Client: What surface of the target does the binder cover?

Consultant: A patch of strands and adjoining loops on copper resistance protein CopC from Alphaproteobacteria, with arginines and lysines around a few nonpolar residues. Every structure and change in binding here is computed, not measured.

Client: Here are the sequences, with a 63-residue minibinder as the first running best.

Target: MKPILLAGLLFLGATTAFAHSKLNTTEPADGAVLVQAPARIVLSFAKRIRLTKVRLRRGDNDAVDLDLTRHKGFATRFAIALPGRGRGLYRIEWRGLAADGHAMRGSFEFRVK

Starting binder: MISVYEDEEGYYVFYDPETGIYYRPYLGEMFEVAPSEDFTFLEELEDYEEVFEDYVEERRRQQ

Computed backbone of the complex, before any changes:
Amino acid sequence: MKPILLAGLLFLGATTAFAHSKLNTTEPADGAVLVQAPARIVLSFAKRIRLTKVRLRRGDNDAVDLDLTRHKGFATRFAIALPGRGRGLYRIEWRGLAADGHAMRGSFEFRVK
Amino acid sequence: MISVYEDEEGYYVFYDPETGIYYRPYLGEMFEVAPSEDFTFLEELEDYEEVFEDYVEERRRQQ
């Protein structure tokens, strides 16, 4: 019975180490709760990406495009100005072109008390 | 203004409404491709030429 437990542990260890090809981190972190809206958001990626769209949705309002004029070119990190202030849910949706031609996309959210 | 689509395999396709031509970025170039009902609209881009130039340069840098 002991060999079965060892095999299970080895299997679990192997599967968790290999998921690194996507959006790495955000500032604010996804799900964060803040007391004040930040002046900018930061998207960090594992690989270089040409960011083509970032939208902010506040609560149930229609999404607005964020200004990417200072974020041309392939990069791994984008610090993007966040318009507006106020309490509530901020949902960020993004899209970009990978160097191999694939479309990449994702989202994250944070709340301001 | 140019339209951006995603093809069935998840690649970007650019559409220039002034010429009516679709382009796919591949291996550091932009290839004309046939229209397809399977293209999914993603967004409009104002800066298509800059995106194309950035793509070509990035592919060159990776060689």

Every replacement is in the binder. Trial 1 is Glu6 to Ile. This first-strand glutamate touches target Ala103 and forms a salt bridge with Arg105. Which way does affinity shift?

Consultant: Neither way; predicted affinity is about unchanged, and the running best stays. Ile keeps the Ala103 contact without the salt bridge, which therefore seems dispensable.

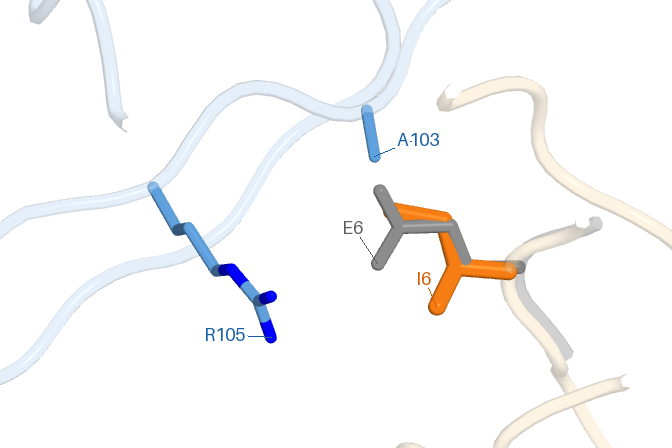
Glu6 to Ile beside Ala103 and Arg105, with the old side chain gray, the new one orange and target residues blue. Throughout, dashed lines are the polar contacts of just the one model drawn; the description keeps to bonds found in a majority of the models.

Client: Trial 2 pairs Leu45 to Thr with Asp54 to Arg. Leu45 rests against target Thr52; Asp54, in the helix, pairs with target Arg50, hydrogen-bonds to Gly73's backbone and touches Phe74. Does binding strengthen?

Consultant: No, predicted binding is far weaker, with no reliable placement. Arg54 would probably repel Arg50, though Thr45 may contribute.

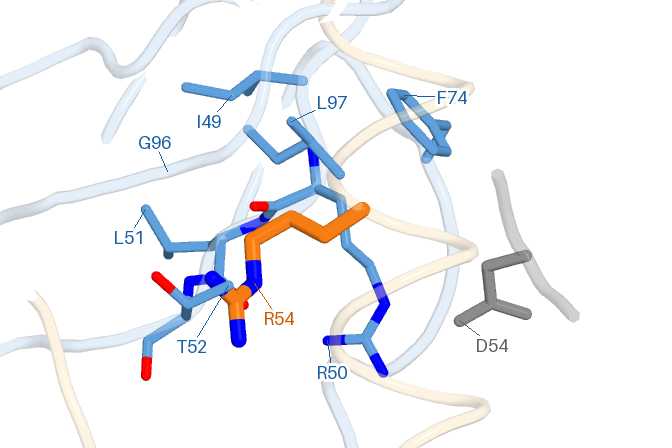
Asp54 to Arg, overlaid on the earlier pose, near target Arg50, Thr52 and Phe74.

Client: Trial 3 combines Tyr12 to Asn and Val51 to Asp. Tyr12, on the second strand, lies against target Leu97 and Ala103 and hydrogen-bonds to Thr52 and the Gly96 and Gly101 backbones. Val51 touches target Arg50. Would binding remain the same?

Consultant: No, it is predicted to decrease sharply, and the docking is uncertain. Both replacements remove nonpolar surface, so either could be responsible.

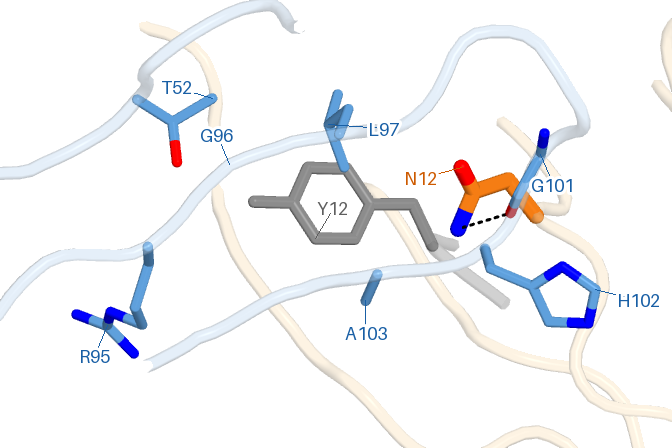
Tyr12 to Asn near target Thr52, Leu97 and Ala103.

Client: Trial 4 makes Tyr12 to Leu, at that same spot, and Glu58 to Ala. The helix's Glu58 pairs with target Arg48 and touches Phe74. Would ordering this give me a better binder?

Consultant: No, a worse one is predicted, again without a trustworthy pose. Losing the ring, the charge pair or both might explain it.

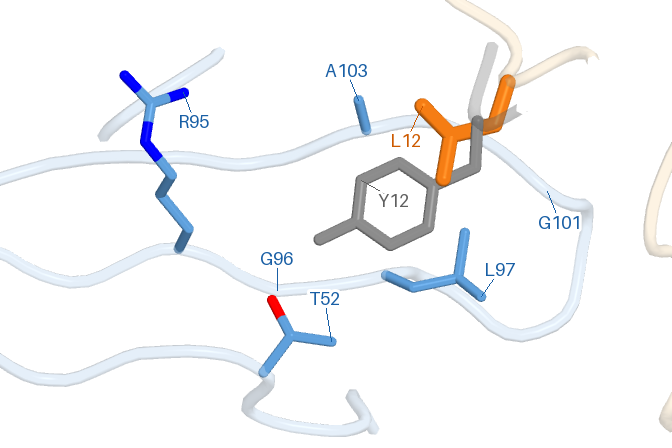
Tyr12 to Leu near target Thr52, Gly96 and Leu97.

Client: Trial 5 is Glu9 to Arg with Leu45 to Phe. Glu9, in a loop, grazes target His102, while Leu45 meets Thr52. Should I expect a boost?

Consultant: No, expect a decline. No dependable pose emerges, but added positive charge may suit this basic surface poorly, or Phe may crowd Thr52.

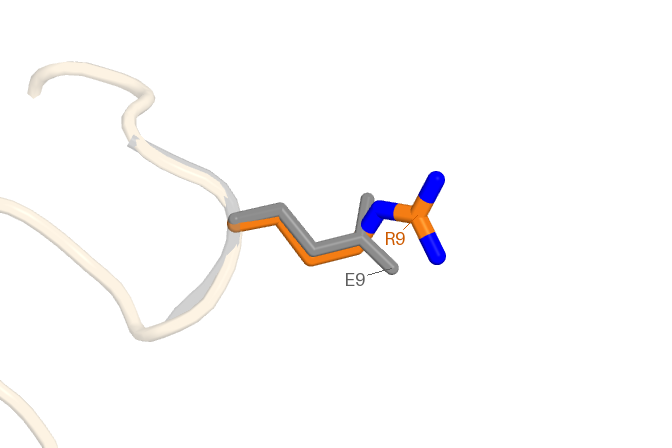
Glu9 to Arg, overlaid on the earlier pose, with no target residue close enough to draw.

Client: Trial 6 brings Pro25 to Leu and Arg61 to Lys. Pro25, on the third strand, only brushes target Leu97 and Gly101; Arg61 sits near the like-charged target Arg48. Which direction does affinity take?

Consultant: Upward; predicted affinity rises, and both replacements enter the running best. Leu25 packs against Leu97, while Lys61 still faces Arg48. Binder Leu27 and Leu42 gain backbone hydrogen bonds to target Asp100 and Arg95, although Glu43 loses its Arg95 salt bridge. Better nonpolar packing is plausible, but neither replacement is tested alone.

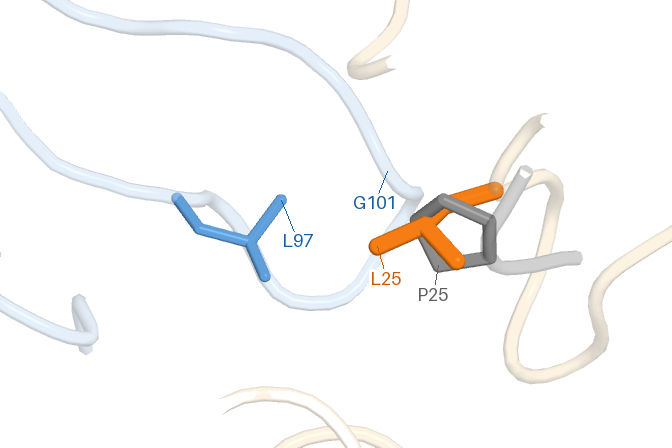
Pro25 to Leu beside target Leu97 and Gly101.

Client: Trial 7 joins Leu42 to Phe with Glu50 to Gly. Leu42, on the fifth strand, has that bond to target Arg95; Glu50 forms a salt bridge with target Lys72. Does the hold strengthen?

Consultant: No, modelled binding weakens. Phe42 spreads across target Arg95, Leu97 and Ala103 through Arg105, but the Lys72 bridge goes, as do binder Leu25's packing and Leu27's backbone bond. The ring may displace its neighbours, or glycine may loosen the helix.

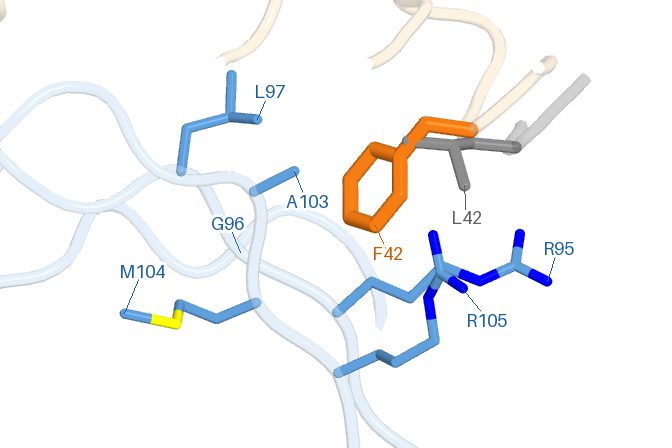
Leu42 to Phe near target Arg95, Leu97 and Arg105.

Client: Trial 8 is Asp54 to Tyr, at the residue meeting target Arg50, Gly73 and Phe74. With only that difference, would binding stay the same?

Consultant: No, a large decrease is predicted, with no convincing pose. This site probably needs a small acid, which neither Tyr nor Arg supplies.

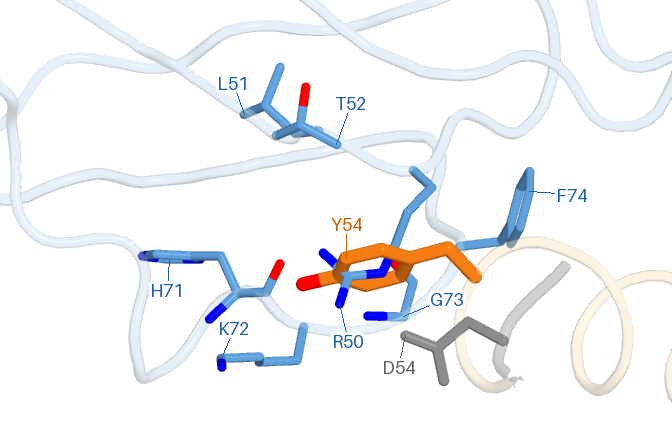
Asp54 to Tyr, overlaid on the earlier pose, near target Arg50, Gly73 and Phe74.

Client: Trial 9 is Tyr55 to Phe. In the running best, this helix residue contacts target Leu97, Ala99 and Gly101. Would I be ordering a better binder?

Consultant: Yes, a better one is predicted, and it becomes the running best. Phe keeps those contacts and adds target Phe74 and Asp100. Without the hydroxyl, the ring presumably settles more easily into this largely nonpolar spot.

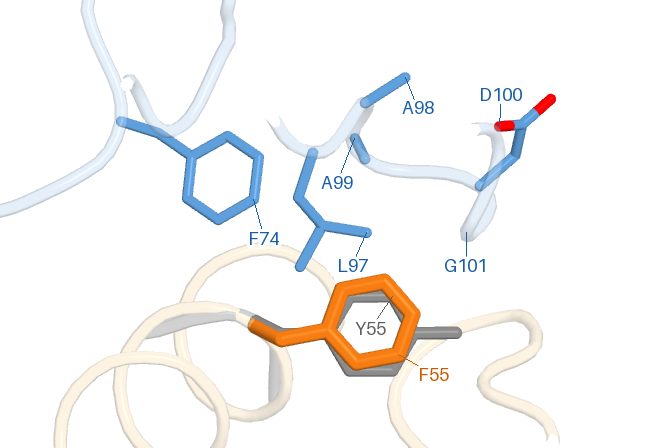
Tyr55 to Phe among target Phe74, Leu97, Ala99 and Asp100.

Client: Trial 10 couples Leu42 to Glu, by target Arg95, with Phe55 to Ile, replacing the ring just discussed. Is a boost likely?

Consultant: No, expect a steep decline. Glu42 forms salt bridges with target Arg95 and Arg105, but Ile55 reaches only Phe74 and Leu97, and binder Leu25 and Leu27 lose contacts. The new charge pairs apparently cannot compensate, though the blame can't be divided.

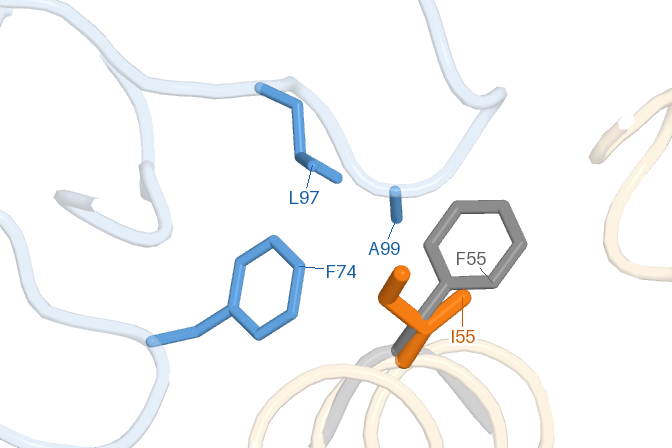
Phe55 to Ile near target Phe74, Leu97 and Ala99, with the old binder overlaid on the new pose.

Client: Trial 11 is Glu43 to Ala. This fifth-strand glutamate hydrogen-bonds to target Thr52 and lies against Lys53. Where does affinity go?

Consultant: Downward; predicted affinity drops greatly. Ala merely touches Thr52, the binder shifts, and its Tyr12 also loses a bond to Thr52. Glu43 seems to hold the binder in position.

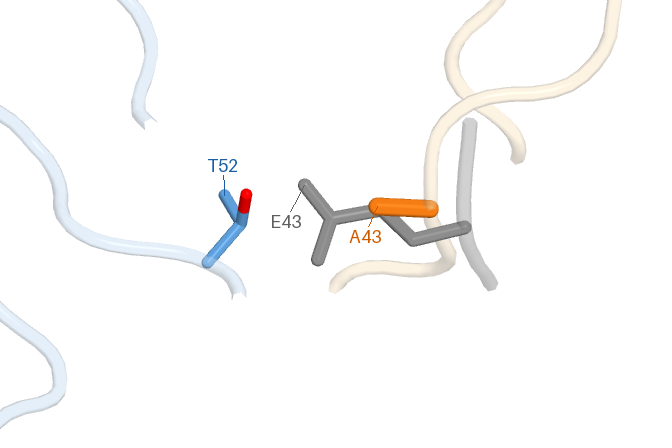
Glu43 to Ala beside target Thr52, with the old binder overlaid on the new pose.

Client: Trial 12 is Glu6 to Tyr, back beside target Ala103 and Arg105. Does that strengthen binding?

Consultant: No, computed binding is much weaker. Tyr hydrogen-bonds to Arg105 but leaves Ala103, and binder Leu27 comes away from target Asp100. Since Ile is tolerated in trial 1, the ring's bulk is a likelier cause than the lost charge.

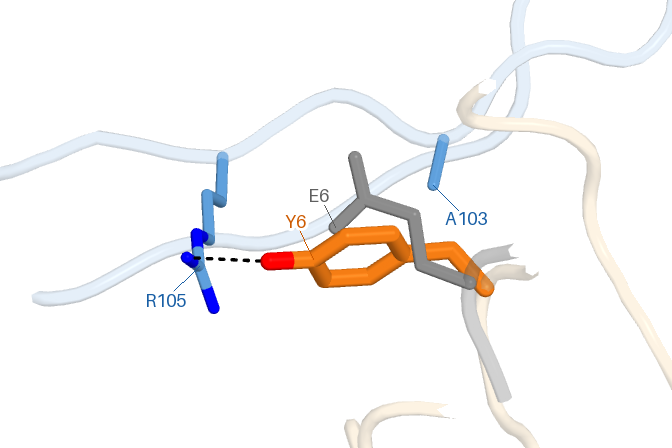
Glu6 to Tyr near target Ala103 and Arg105.

Client: Trial 13 takes Glu58 to Ala alone, where the acid meets target Arg48 and Phe74. Would binding hold steady?

Consultant: No, it is predicted to fall steeply. Ala still touches Phe74 and makes a backbone hydrogen bond with Arg48, but the salt bridge is gone, suggesting that this charge pair matters.

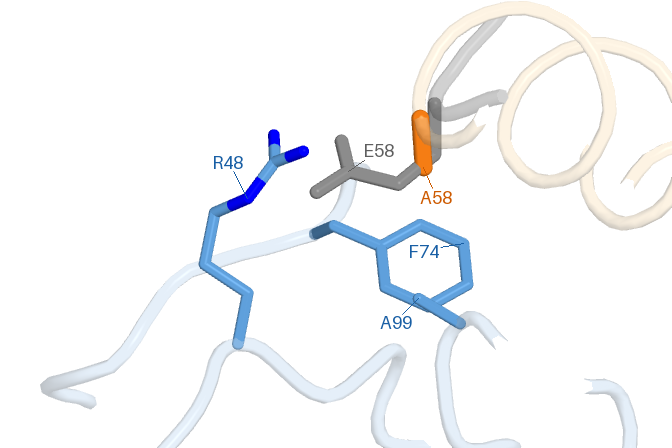
Glu58 to Ala near target Arg48, Phe74 and Ala99.

Client: Trial 14 has Leu42 to Asp, by target Arg95, and Val51 to Gln. The helix's Val51 now nestles against target Arg50 and Thr52. Would this order get me a better binder?

Consultant: No, a far worse one is predicted, and its placement is unresolved. As in trial 3, position 51 turns polar, which may spoil a snug fit, but neither trial isolates it.

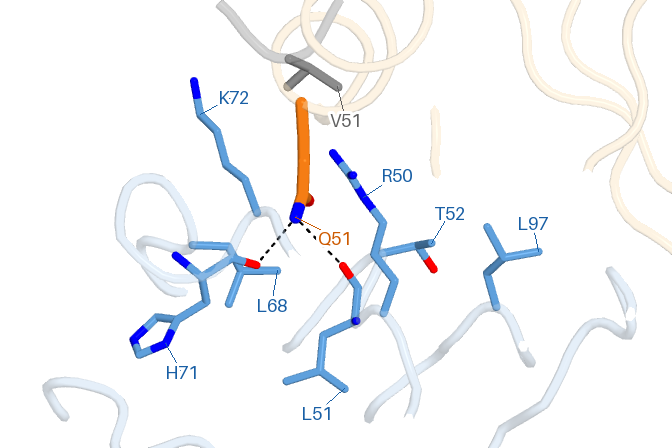
Val51 to Gln near target Arg50, Thr52 and Leu97.

Client: Trial 15 is Glu43 to Trp, again at target Thr52 and Lys53. Should I expect binding to improve?

Consultant: No, expect a decline. Trp lies against target Lys53, Arg55 and Arg95 but, like Ala, lacks the Thr52 hydrogen bond. Extra packing seems to make up only part of the loss.

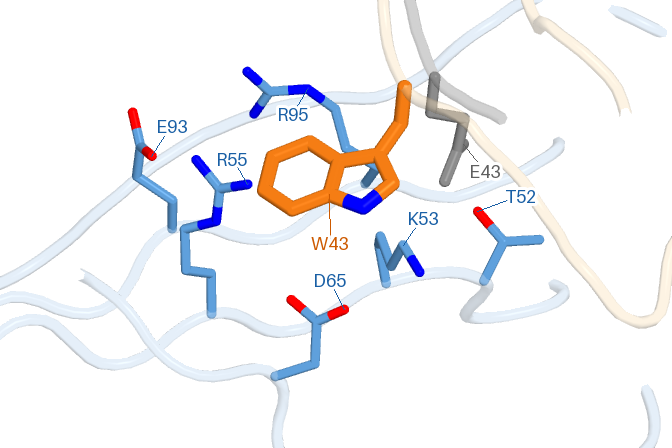
Trp replacing Glu43 near target Thr52, Lys53, Arg55 and Arg95.

Client: Trial 16 is Leu42 to Tyr, at the backbone link to target Arg95. Which way does affinity move?

Consultant: Downward, and by a lot in the prediction. Tyr covers the same surface as Phe and adds hydrogen bonds to the target's Gly96 and Met104 backbones, yet binder Tyr12 loses Thr52 and Gly96. The ring may displace Tyr12, though the contacts don't fully explain the drop.

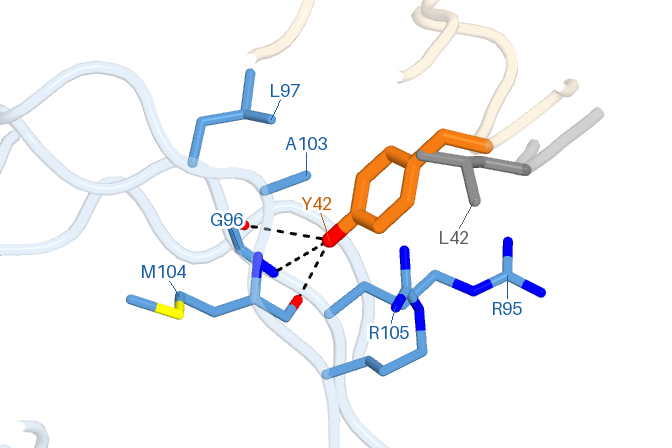
Leu42 to Tyr near target Arg95, Gly96 and Met104.

Client: Trial 17 pairs Val4 to Ala, in the first strand, with Tyr48 to Trp, in the helix. Neither residue touches the target consistently. Does binding strengthen?

Consultant: Yes, predicted binding strengthens, and both join the running best. Neither new residue makes steady contact. Binder Leu42 gains target Arg105, while Tyr12 loses Thr52 and Gly96 here too, so that loss need not be harmful. The contacts don't explain the gain.

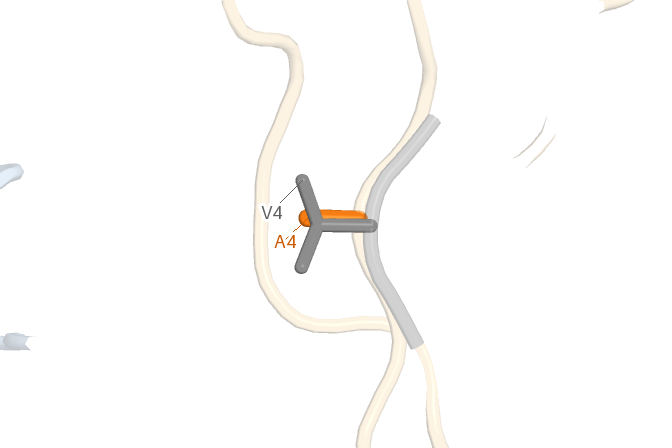
Val4 to Ala, with no target residue close enough to draw.

Client: Which design is best overall?

Consultant: That one, with Ala4, Leu25, Trp48, Phe55 and Lys61. It is predicted to bind far better than the start, with a confidently modelled interface.

Final binder: MISAYEDEEGYYVFYDPETGIYYRLYLGEMFEVAPSEDFTFLEELEDWEEVFEDFVEERRKQQ

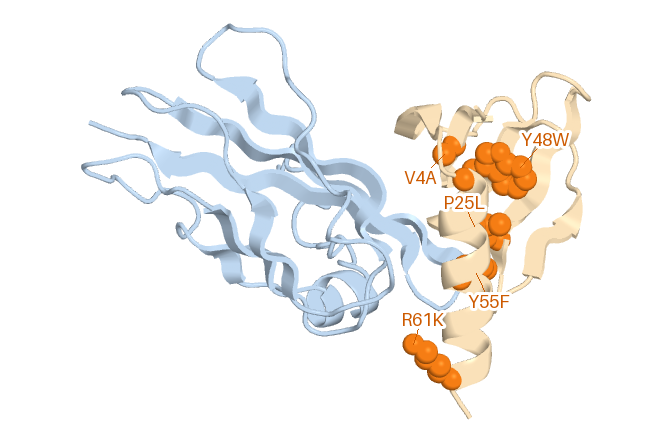
The final complex, with the target pale blue, the binder pale orange and the changed side chains as orange spheres.

Client: So what does this target want?

Consultant: The predictions favor acids at binder positions 54, 58 and 43: Asp facing target Arg50, Glu facing Arg48, and Glu bonding to Thr52. They favor Phe55 against target Phe74 and Leu97. With less isolated evidence, they also favor Tyr12 and Leu25 around Leu97, a small nonpolar residue at 51, and Glu50 by target Lys72. Backbone hydrogen bonds from binder Gly10, Tyr12 and Leu27 to target Ala103, Gly101 and Asp100 complete the fit.

They argue against removing those acids and against aromatic rings at binder positions 6 and 42. On this surface, added contacts often accompany weaker predicted binding when existing ones are disturbed.